Client: The target is 6,7-dimethyl-8-ribityllumazine synthase, an enzyme of riboflavin biosynthesis.

Its sequence is: MAIFEGSFTTASNLKVGIVVARFNDLITNKILSGCLDCLKRHGLDTSETSETLDIVWVPGSFELPIAAKTLLKKSNYDVLISLGAVIRGETSHYDVVISEASKGIAQVSYDYDVPIIFGVLTTDSMQQALERAGIKNNLGWNYALQAIEMGSLIKNLN

The starting design, a 64-residue minibinder, is: SEKFDSKEEMMDFAKEALGEMARSARYAFGFLRARGKSREEALEETMKFMRSFLKELIEILEAQ

Predicted starting complex, target first:
Amino acid sequence: MAIFEGSFTTASNLKVGIVVARFNDLITNKILSGCLDCLKRHGLDTSETSETLDIVWVPGSFELPIAAKTLLKKSNYDVLISLGAVIRGETSHYDVVISEASKGIAQVSYDYDVPIIFGVLTTDSMQQALERAGIKNNLGWNYALQAIEMGSLIKNLN
Amino acid sequence: SEKFDSKEEMMDFAKEALGEMARSARYAFGFLRARGKSREEALEETMKFMRSFLKELIEILEAQ
């Protein structure tokens, strides 16, 4: 019996891509900051000159899959992180945006054999979103932890 | 602790939130139009978004 797990001490060996939606950027900027803080504290170069981290901004969560696909065509990433925020009641198409983004990200991940963390925050209010993207409880940190784990796991299996 | 430790921090948050509302409203209008909403329908939904956003923002600011 072989047991395989990701490693949290090898983030400096990973190439990470982040695709982030501008819609609700008050929230997505905070989520992104949490991701970057986590990556930095695990040894990934998050400086402006980093060759192991790329960030792509898109208009909204509906555009996350095509941006992810385009990144994977451009370079060899160990893992991607997709970030967005959708607050119920802000659009009549709330469920459609979430469903299409989720399905599209999963399809791109399977098509390219690269793990993609689905970090689209979905809440009922702006207050909930701010609480989940706060300094103490930033889901962006958790998305980055998942990215380090999955990126290292898949890399070790190959 | 609390999100606003100073009046400056509160005003910076409000400015960021209003900027986001404007950008998100413009995107939402275009998104709705692209998905078949009439100009009038897309405007109505965008105005609802802005009204709701402002209501929540004011509530956050009033909560200290």
């Amino acid at each position: 019996m072989a047991i395989f797990e990701g490693s949290f001490t090898t983030a400096s060996n990973l190439k990470v891509g982040i695709v982030v939606a501008r819609f609700n950027d008050l929230i997505t900027n905070k989520i992104l900051s949490g991701c970057l803080d986590c990556l930095k504290r695990h040894g990934l170069d998050t400086s402006e000159t980093s060759e192991t981290l790329d960030i792509v901004w898109v208009p909204g969560s509906f555009e996350l899959p095509i941006a992810a696909k385009t990144l994977l065509k451009k370079s060899n990433y160990d893992v991607l992180i997709s970030l967005g925020a959708v607050i119920r009641g802000e659009t009549s198409h709330y469920d459609v945006v979430i469903s299409e983004a989720s399905k599209g990200i999963a399809q791109v991940s399977y098509d390219y054999d690269v793990p993609i963390i689905f970090g689209v925050l979905t809440t009922d209010s702006m207050q909930q979103a701010l609480e989940r993207a706060g300094i103490k409880n930033n889901l962006g940190w958790n998305y980055a932890l998942q990215a380090i784990e999955m990126g290292s796991l898949i890399k070790n299996l190959n | 602790s609390e999100k606003f430790d100073s009046k400056e921090e509160m005003m910076d948050f409000a400015k960021e939130a209003l900027g986001e509302m404007a950008r998100s409203a413009r995107y939402a209008f275009g998104f709705l139009r692209a998905r078949g909403k009439s100009r009038e329908e897309a405007l109505e939904e965008t105005m609802k978004f802005m009204r709701s956003f402002l209501k929540e923002l004011i509530e956050i600011l009033e909560a200290q």

What site does it face?

Consultant: A patch made mostly of helices and loops. The target offers hydrophobic side chains there, including F23, L26, F62, M126 and L130, among acidic ones such as D25, E63 and E90. Every structure and binding verdict here is a computed prediction, not a measurement. Each mutant is made from the running best, and its substitutions carry forward only if it scores above that design.

Client: What does E45→L, in the binder's second helix, do?

Consultant: It scores below the starting design. E45 hydrogen-bonds to target S92, and with leucine the binder has no reliable predicted placement. A leucine side chain cannot make that bond, which may account for the loss.

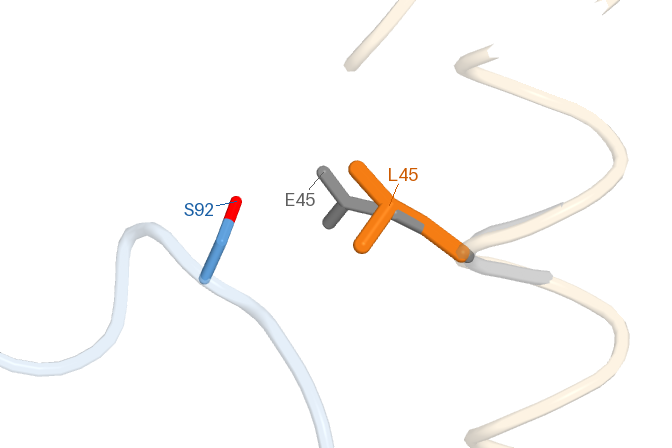
E45→L overlaid on the earlier pose near target S92, with the old side chain gray, the new one orange and the target's residues blue. The close-ups each come from a single predicted structure, whose polar contacts are dashed; the description keeps to bonds found in a majority of the models.

Client: And E56→L, further along that helix?

Consultant: That substitution is also expected to hurt. E56 lies against target S125 and M126 and hydrogen-bonds to the M126 backbone, while the mutant finds no convincing position. Leucine could suit a methionine neighbor, so the missing polar tip is the likelier problem.

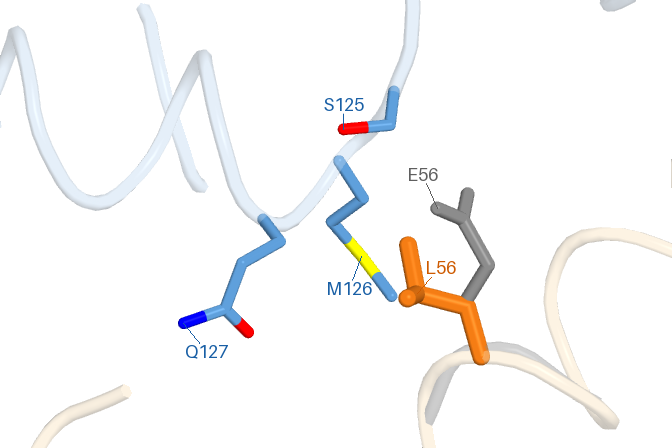
E56→L on the earlier pose, with target S125, M126 and Q127.

Client: What about E56→Q together with R35→M in the first helix?

Consultant: The pair underperforms in silico, and its placement is uncertain. R35 only grazes target F62, whereas E56 has that backbone bond to target M126. Glutamine can hydrogen-bond but lacks glutamate's charge, which may matter, though either substitution could be responsible.

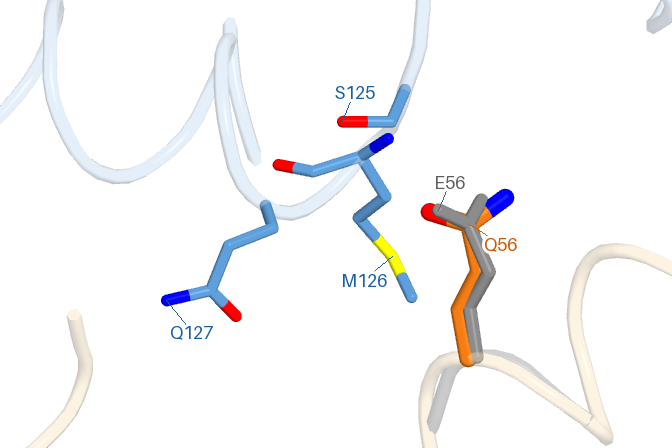
E56→Q on the earlier pose, beside target S125, M126 and Q127.

Client: How does K15→R, in the first helix, fare?

Consultant: It scores about level with the starting design and is not kept. Neither lysine nor arginine holds a steady contact with the target, and the positive charge is preserved. Binder L32 picks up a contact with target H93, without evident benefit.

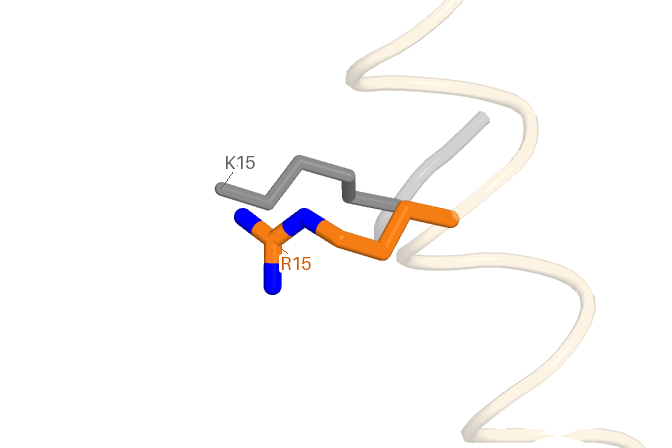
K15→R, with no target residue near enough to draw.

Client: Suppose the first helix takes both S24→T and Y27→S.

Consultant: The predicted result is essentially unchanged, so the starting design stays. Originally, S24 rests on target F23 and bonds to the N24 backbone, while Y27 covers target F23, P59 and G60 and bonds to E63. The mutant sits differently: T24 bonds to target K30 and lies against K30 and L130, and S27 meets target L26. The tie therefore compares two arrangements and does not show that the original contacts are dispensable.

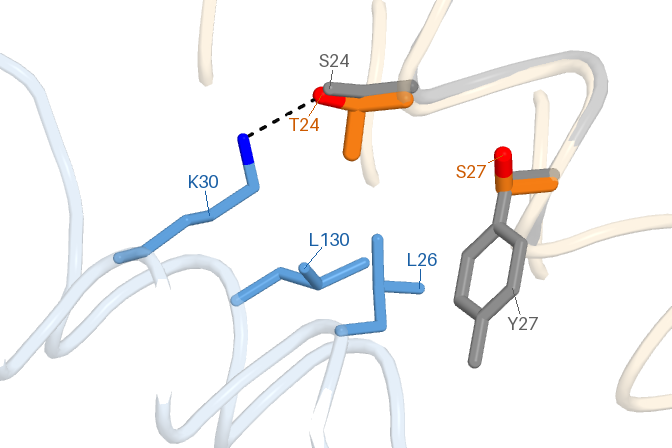
S24→T and Y27→S, with the old binder overlaid on the new pose near target L26, K30 and L130.

Client: What happens with F53→Y in the second helix?

Consultant: This mutant scores above the starting design and becomes the running best. Both rings press against target M126. Tyrosine preserves that aromatic packing and adds a hydroxyl, which might suit a partly exposed position, but no new hydrogen bond appears to explain the gain.

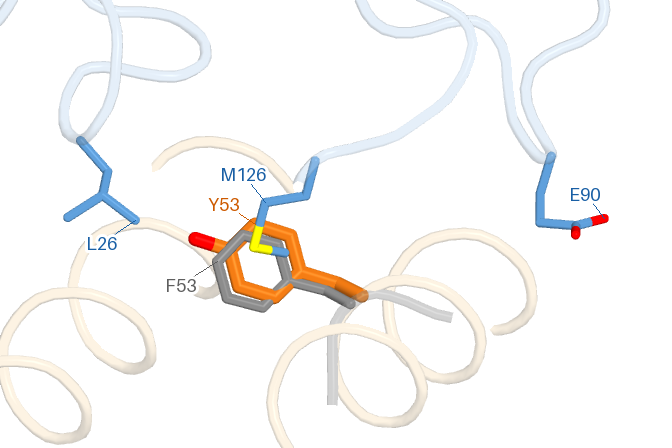
F53→Y among target L26, E90 and M126.

Client: With Y53 in place, what does F31→V in the first helix do?

Consultant: It falls below the running best. F31 reaches target F62 and V97, whereas valine merely brushes target H93. Valine is hydrophobic too, but it seems too short to cover the surface that the ring does.

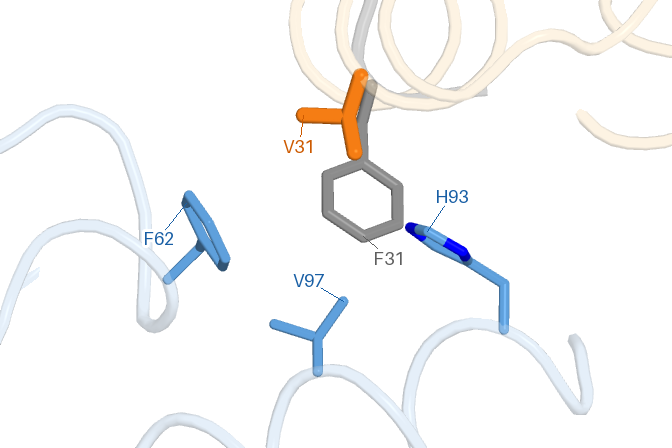
F31→V with target F62, H93 and V97.

Client: And S24→A on its own?

Consultant: Alanine is expected to hurt. It keeps serine's contact with target F23 but loses the hydrogen bond to the target's N24 backbone. Since the two side chains differ only by a hydroxyl, this is fairly direct evidence that the bond contributes.

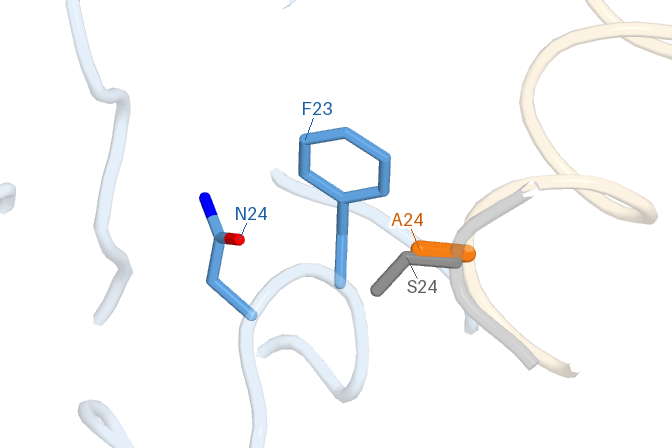
S24→A beside target F23 and N24.

Client: What about its neighbor, with R23→Y?

Consultant: That scores far below the running best. R23 forms a salt bridge with target D25, and the tyrosine mutant cannot be placed with confidence. A neutral ring is no replacement for a positive charge facing an aspartate, so the bridge may be an important anchor.

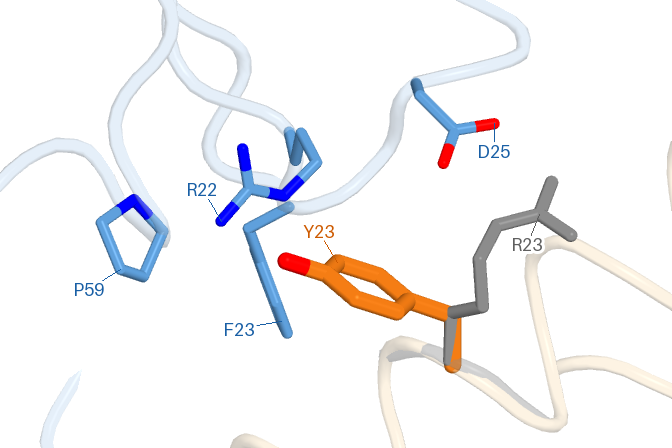
R23→Y on the earlier pose, with target R22, F23, D25 and P59.

Client: How do Y27→W and F49→V, one on each helix, do together?

Consultant: They underperform in silico. Y27 fits against target F23, P59 and G60 and bonds to E63, while F49 lightly touches target F23 and E90. The mutant adopts another pose, with W27 on target L26, I27, M126 and L130, and V49 on M126 and L130. The new hydrophobic contacts apparently do not make up for the old arrangement, though neither substitution can be blamed alone.

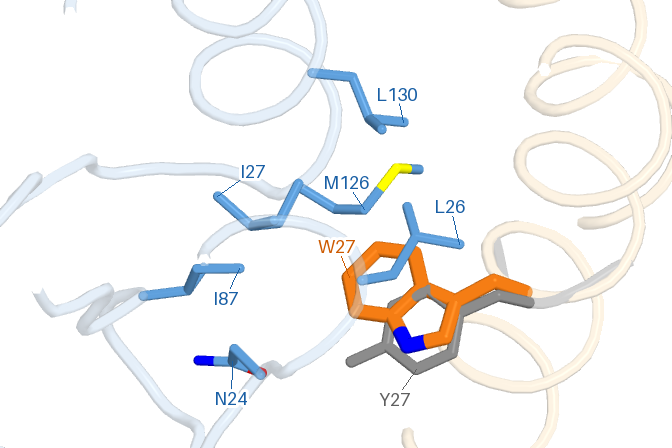
Y27→W, with the old binder overlaid on the new pose near target L26, I27, M126 and L130.

Client: What is predicted for R35→I, late in the first helix?

Consultant: It is expected to hurt a great deal. Arginine makes only glancing contact with target F62, yet the isoleucine mutant has no dependable pose. The contacts do not explain so large a loss. Arginine might support the binder's own helix or complement the acidic site from a distance.

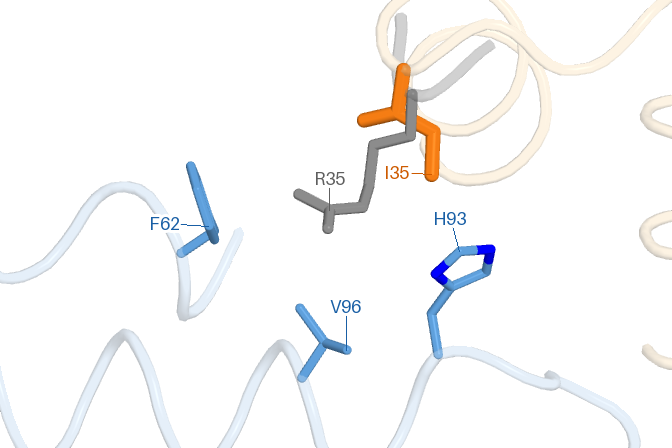
R35→I on the earlier pose, near target F62, H93 and V96.

Client: And A17→N with E20→Y, about a turn apart on the first helix?

Consultant: This mutant scores below the running best. Beforehand, A17 skims target L26, and E20 lies along target N24, D25 and L26, bonding to the N24 backbone. Afterward the binder is repositioned, with N17 against target I135 and Y20 against L26 and K30. Added bulk may disturb the original fit, but the two effects cannot be separated.

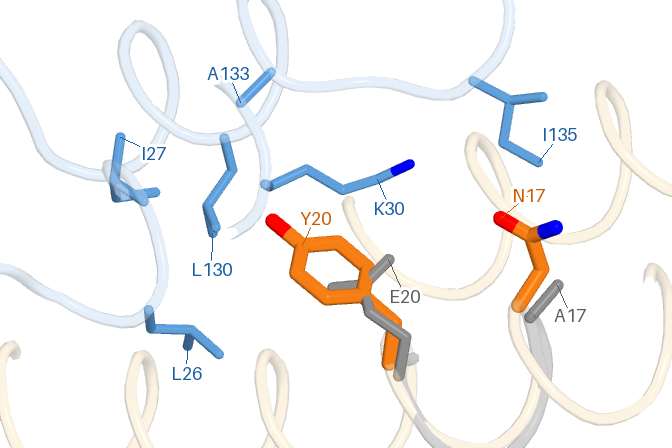
A17→N and E20→Y, with the old binder overlaid on the new pose near target L26, K30 and I135.

Client: What of F13→Y in the first helix plus E56→N in the second?

Consultant: Together they underperform badly in silico, with no trustworthy placement. F13 normally sits on target L26 and L130, where a hydroxyl could be unwelcome. Asparagine is shorter than E56 and may not reach the target's M126 backbone. The result fits the other losses involving position 56, although F13→Y could share the responsibility.

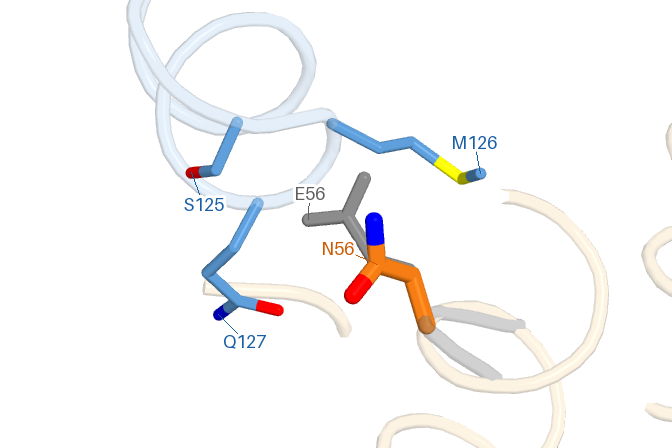
E56→N on the earlier pose, with target S125, M126 and Q127.

Client: How about E16→I and Y27→A, both in the first helix?

Consultant: The mutant lands far below the running best and has no well-defined pose. E16 has only marginal contact with target L26, while Y27 supplies broad packing and the bond to target E63. Removing the ring is the more obvious suspect, but it is not isolated here, and the earlier mutant containing Y27→S held level in a different pose.

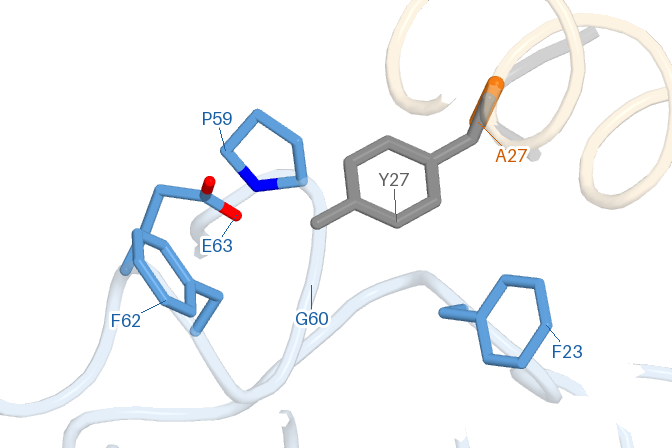
Y27→A on the earlier pose, with target F23, P59, G60 and E63.

Client: What does K37→Q do in the loop between the helices?

Consultant: It makes no appreciable predicted difference, so K37 stays. Either side chain just brushes target H93, which suggests that the charge at this peripheral position matters little.

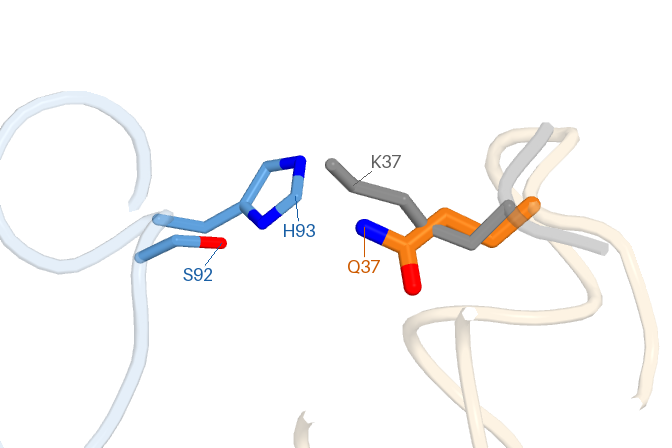
K37→Q near target S92 and H93.

Client: And S52→Y, in the second helix?

Consultant: It scores on a par with the running best and is not carried forward. Serine scarcely reaches target E90, whereas tyrosine lies against target G89 and E90 and bonds to the D124 backbone. Binder F49 also settles onto target F23. The added contacts bring no clear gain, perhaps because covering polar groups costs about as much as it returns.

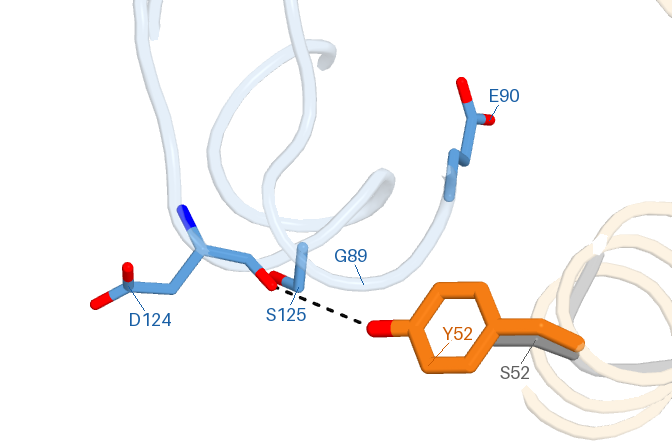
S52→Y with target G89, E90, D124 and S125.

Client: What about E2→V in the N-terminal loop with A28→L in the first helix?

Consultant: The pair outperforms in silico, and both substitutions join Y53 in the running best. E2 hardly engages target Q127 and L130, but valine rests against L130, a sensible hydrophobic match. Position 28 only grazes target F23 as either alanine or leucine, while binder F49 gains firmer contact with F23. Either substitution, or both, could supply the benefit.

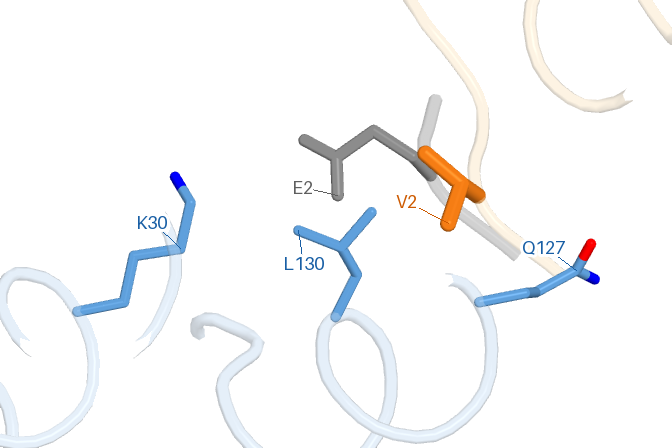
E2→V near target K30, Q127 and L130.

Client: On that background, how does S24→L fare?

Consultant: It scores far below the running best, with no credible placement. Like alanine, leucine cannot make serine's bond to the target's N24 backbone. It also brings bulk next to target F23, and crowding there could explain why this loss is so large.

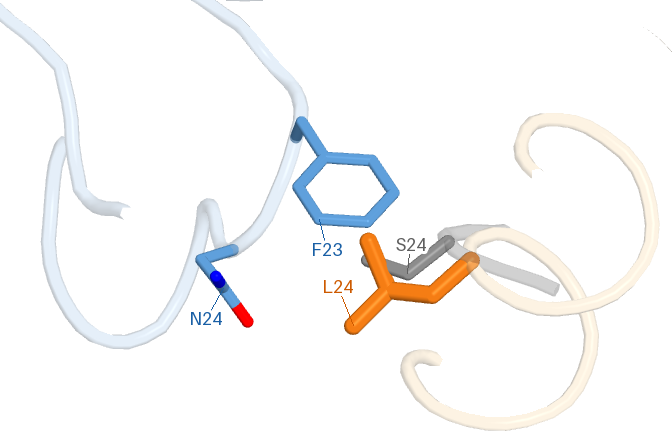
S24→L beside target F23 and N24.

Client: And E20→S, in the first helix?

Consultant: That is expected to help greatly, and the mutant becomes the running best. Glutamate lies along target N24, D25 and L26 and bonds to the N24 backbone. Serine instead bonds to the backbones of target D25 and L26 and to the D25 side chain, while still touching L26. Binder A17 now nestles against L26 too. A short hydroxyl probably permits a closer fit, and it removes a negative charge beside an aspartate.

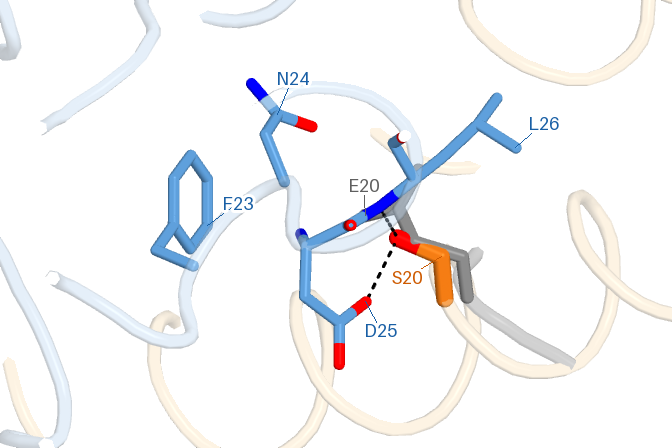
E20→S with target F23, N24, D25 and L26.

Client: Which design ranks highest overall?

Consultant: The one carrying E2→V, E20→S, A28→L and F53→Y. It scores far above the starting design, and its interface is predicted with confidence.

Its sequence is: SVKFDSKEEMMDFAKEALGSMARSARYLFGFLRARGKSREEALEETMKFMRSYLKELIEILEAQ

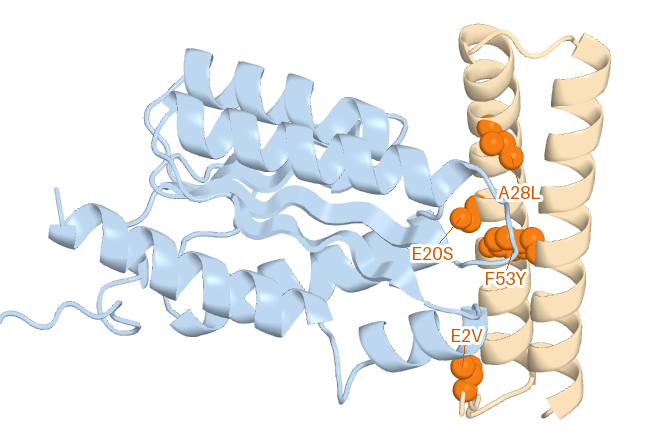
The whole final complex, with the target pale blue, the binder pale orange and the side chains that differ from the start as orange spheres.

Client: So what does this target want from a binder?

Consultant: The predictions favor small hydrogen-bonding side chains facing the target's stretch from F23 to L26. Serines at binder positions 20 and 24 reach its backbone, and R23 supplies a positive partner for target D25. Further along the first helix, they favor aromatic rings: Y27 over target F23, P59 and G60 with a bond to E63, and F31 against target F62 and V97.

The target's L26 and L130 are covered by hydrophobic binder residues V2, F13 and A17, although their individual contributions are not isolated, and neither is that of L28. On the second helix, Y53, E56 and I60 gather around target M126, with tyrosine preferred to phenylalanine at 53 and glutamate providing the backbone bond at 56, despite the like charge of target E90 nearby.

The predictions argue against glutamate at 20, losing the hydroxyl at 24, replacing R23 with a neutral ring and shrinking F31. They also disfavor the hydrophobic replacements tried for R35, E45 and E56, even where the original contact looks minor. Extra contact alone, as with tyrosine at 52, is not enough to improve predicted binding.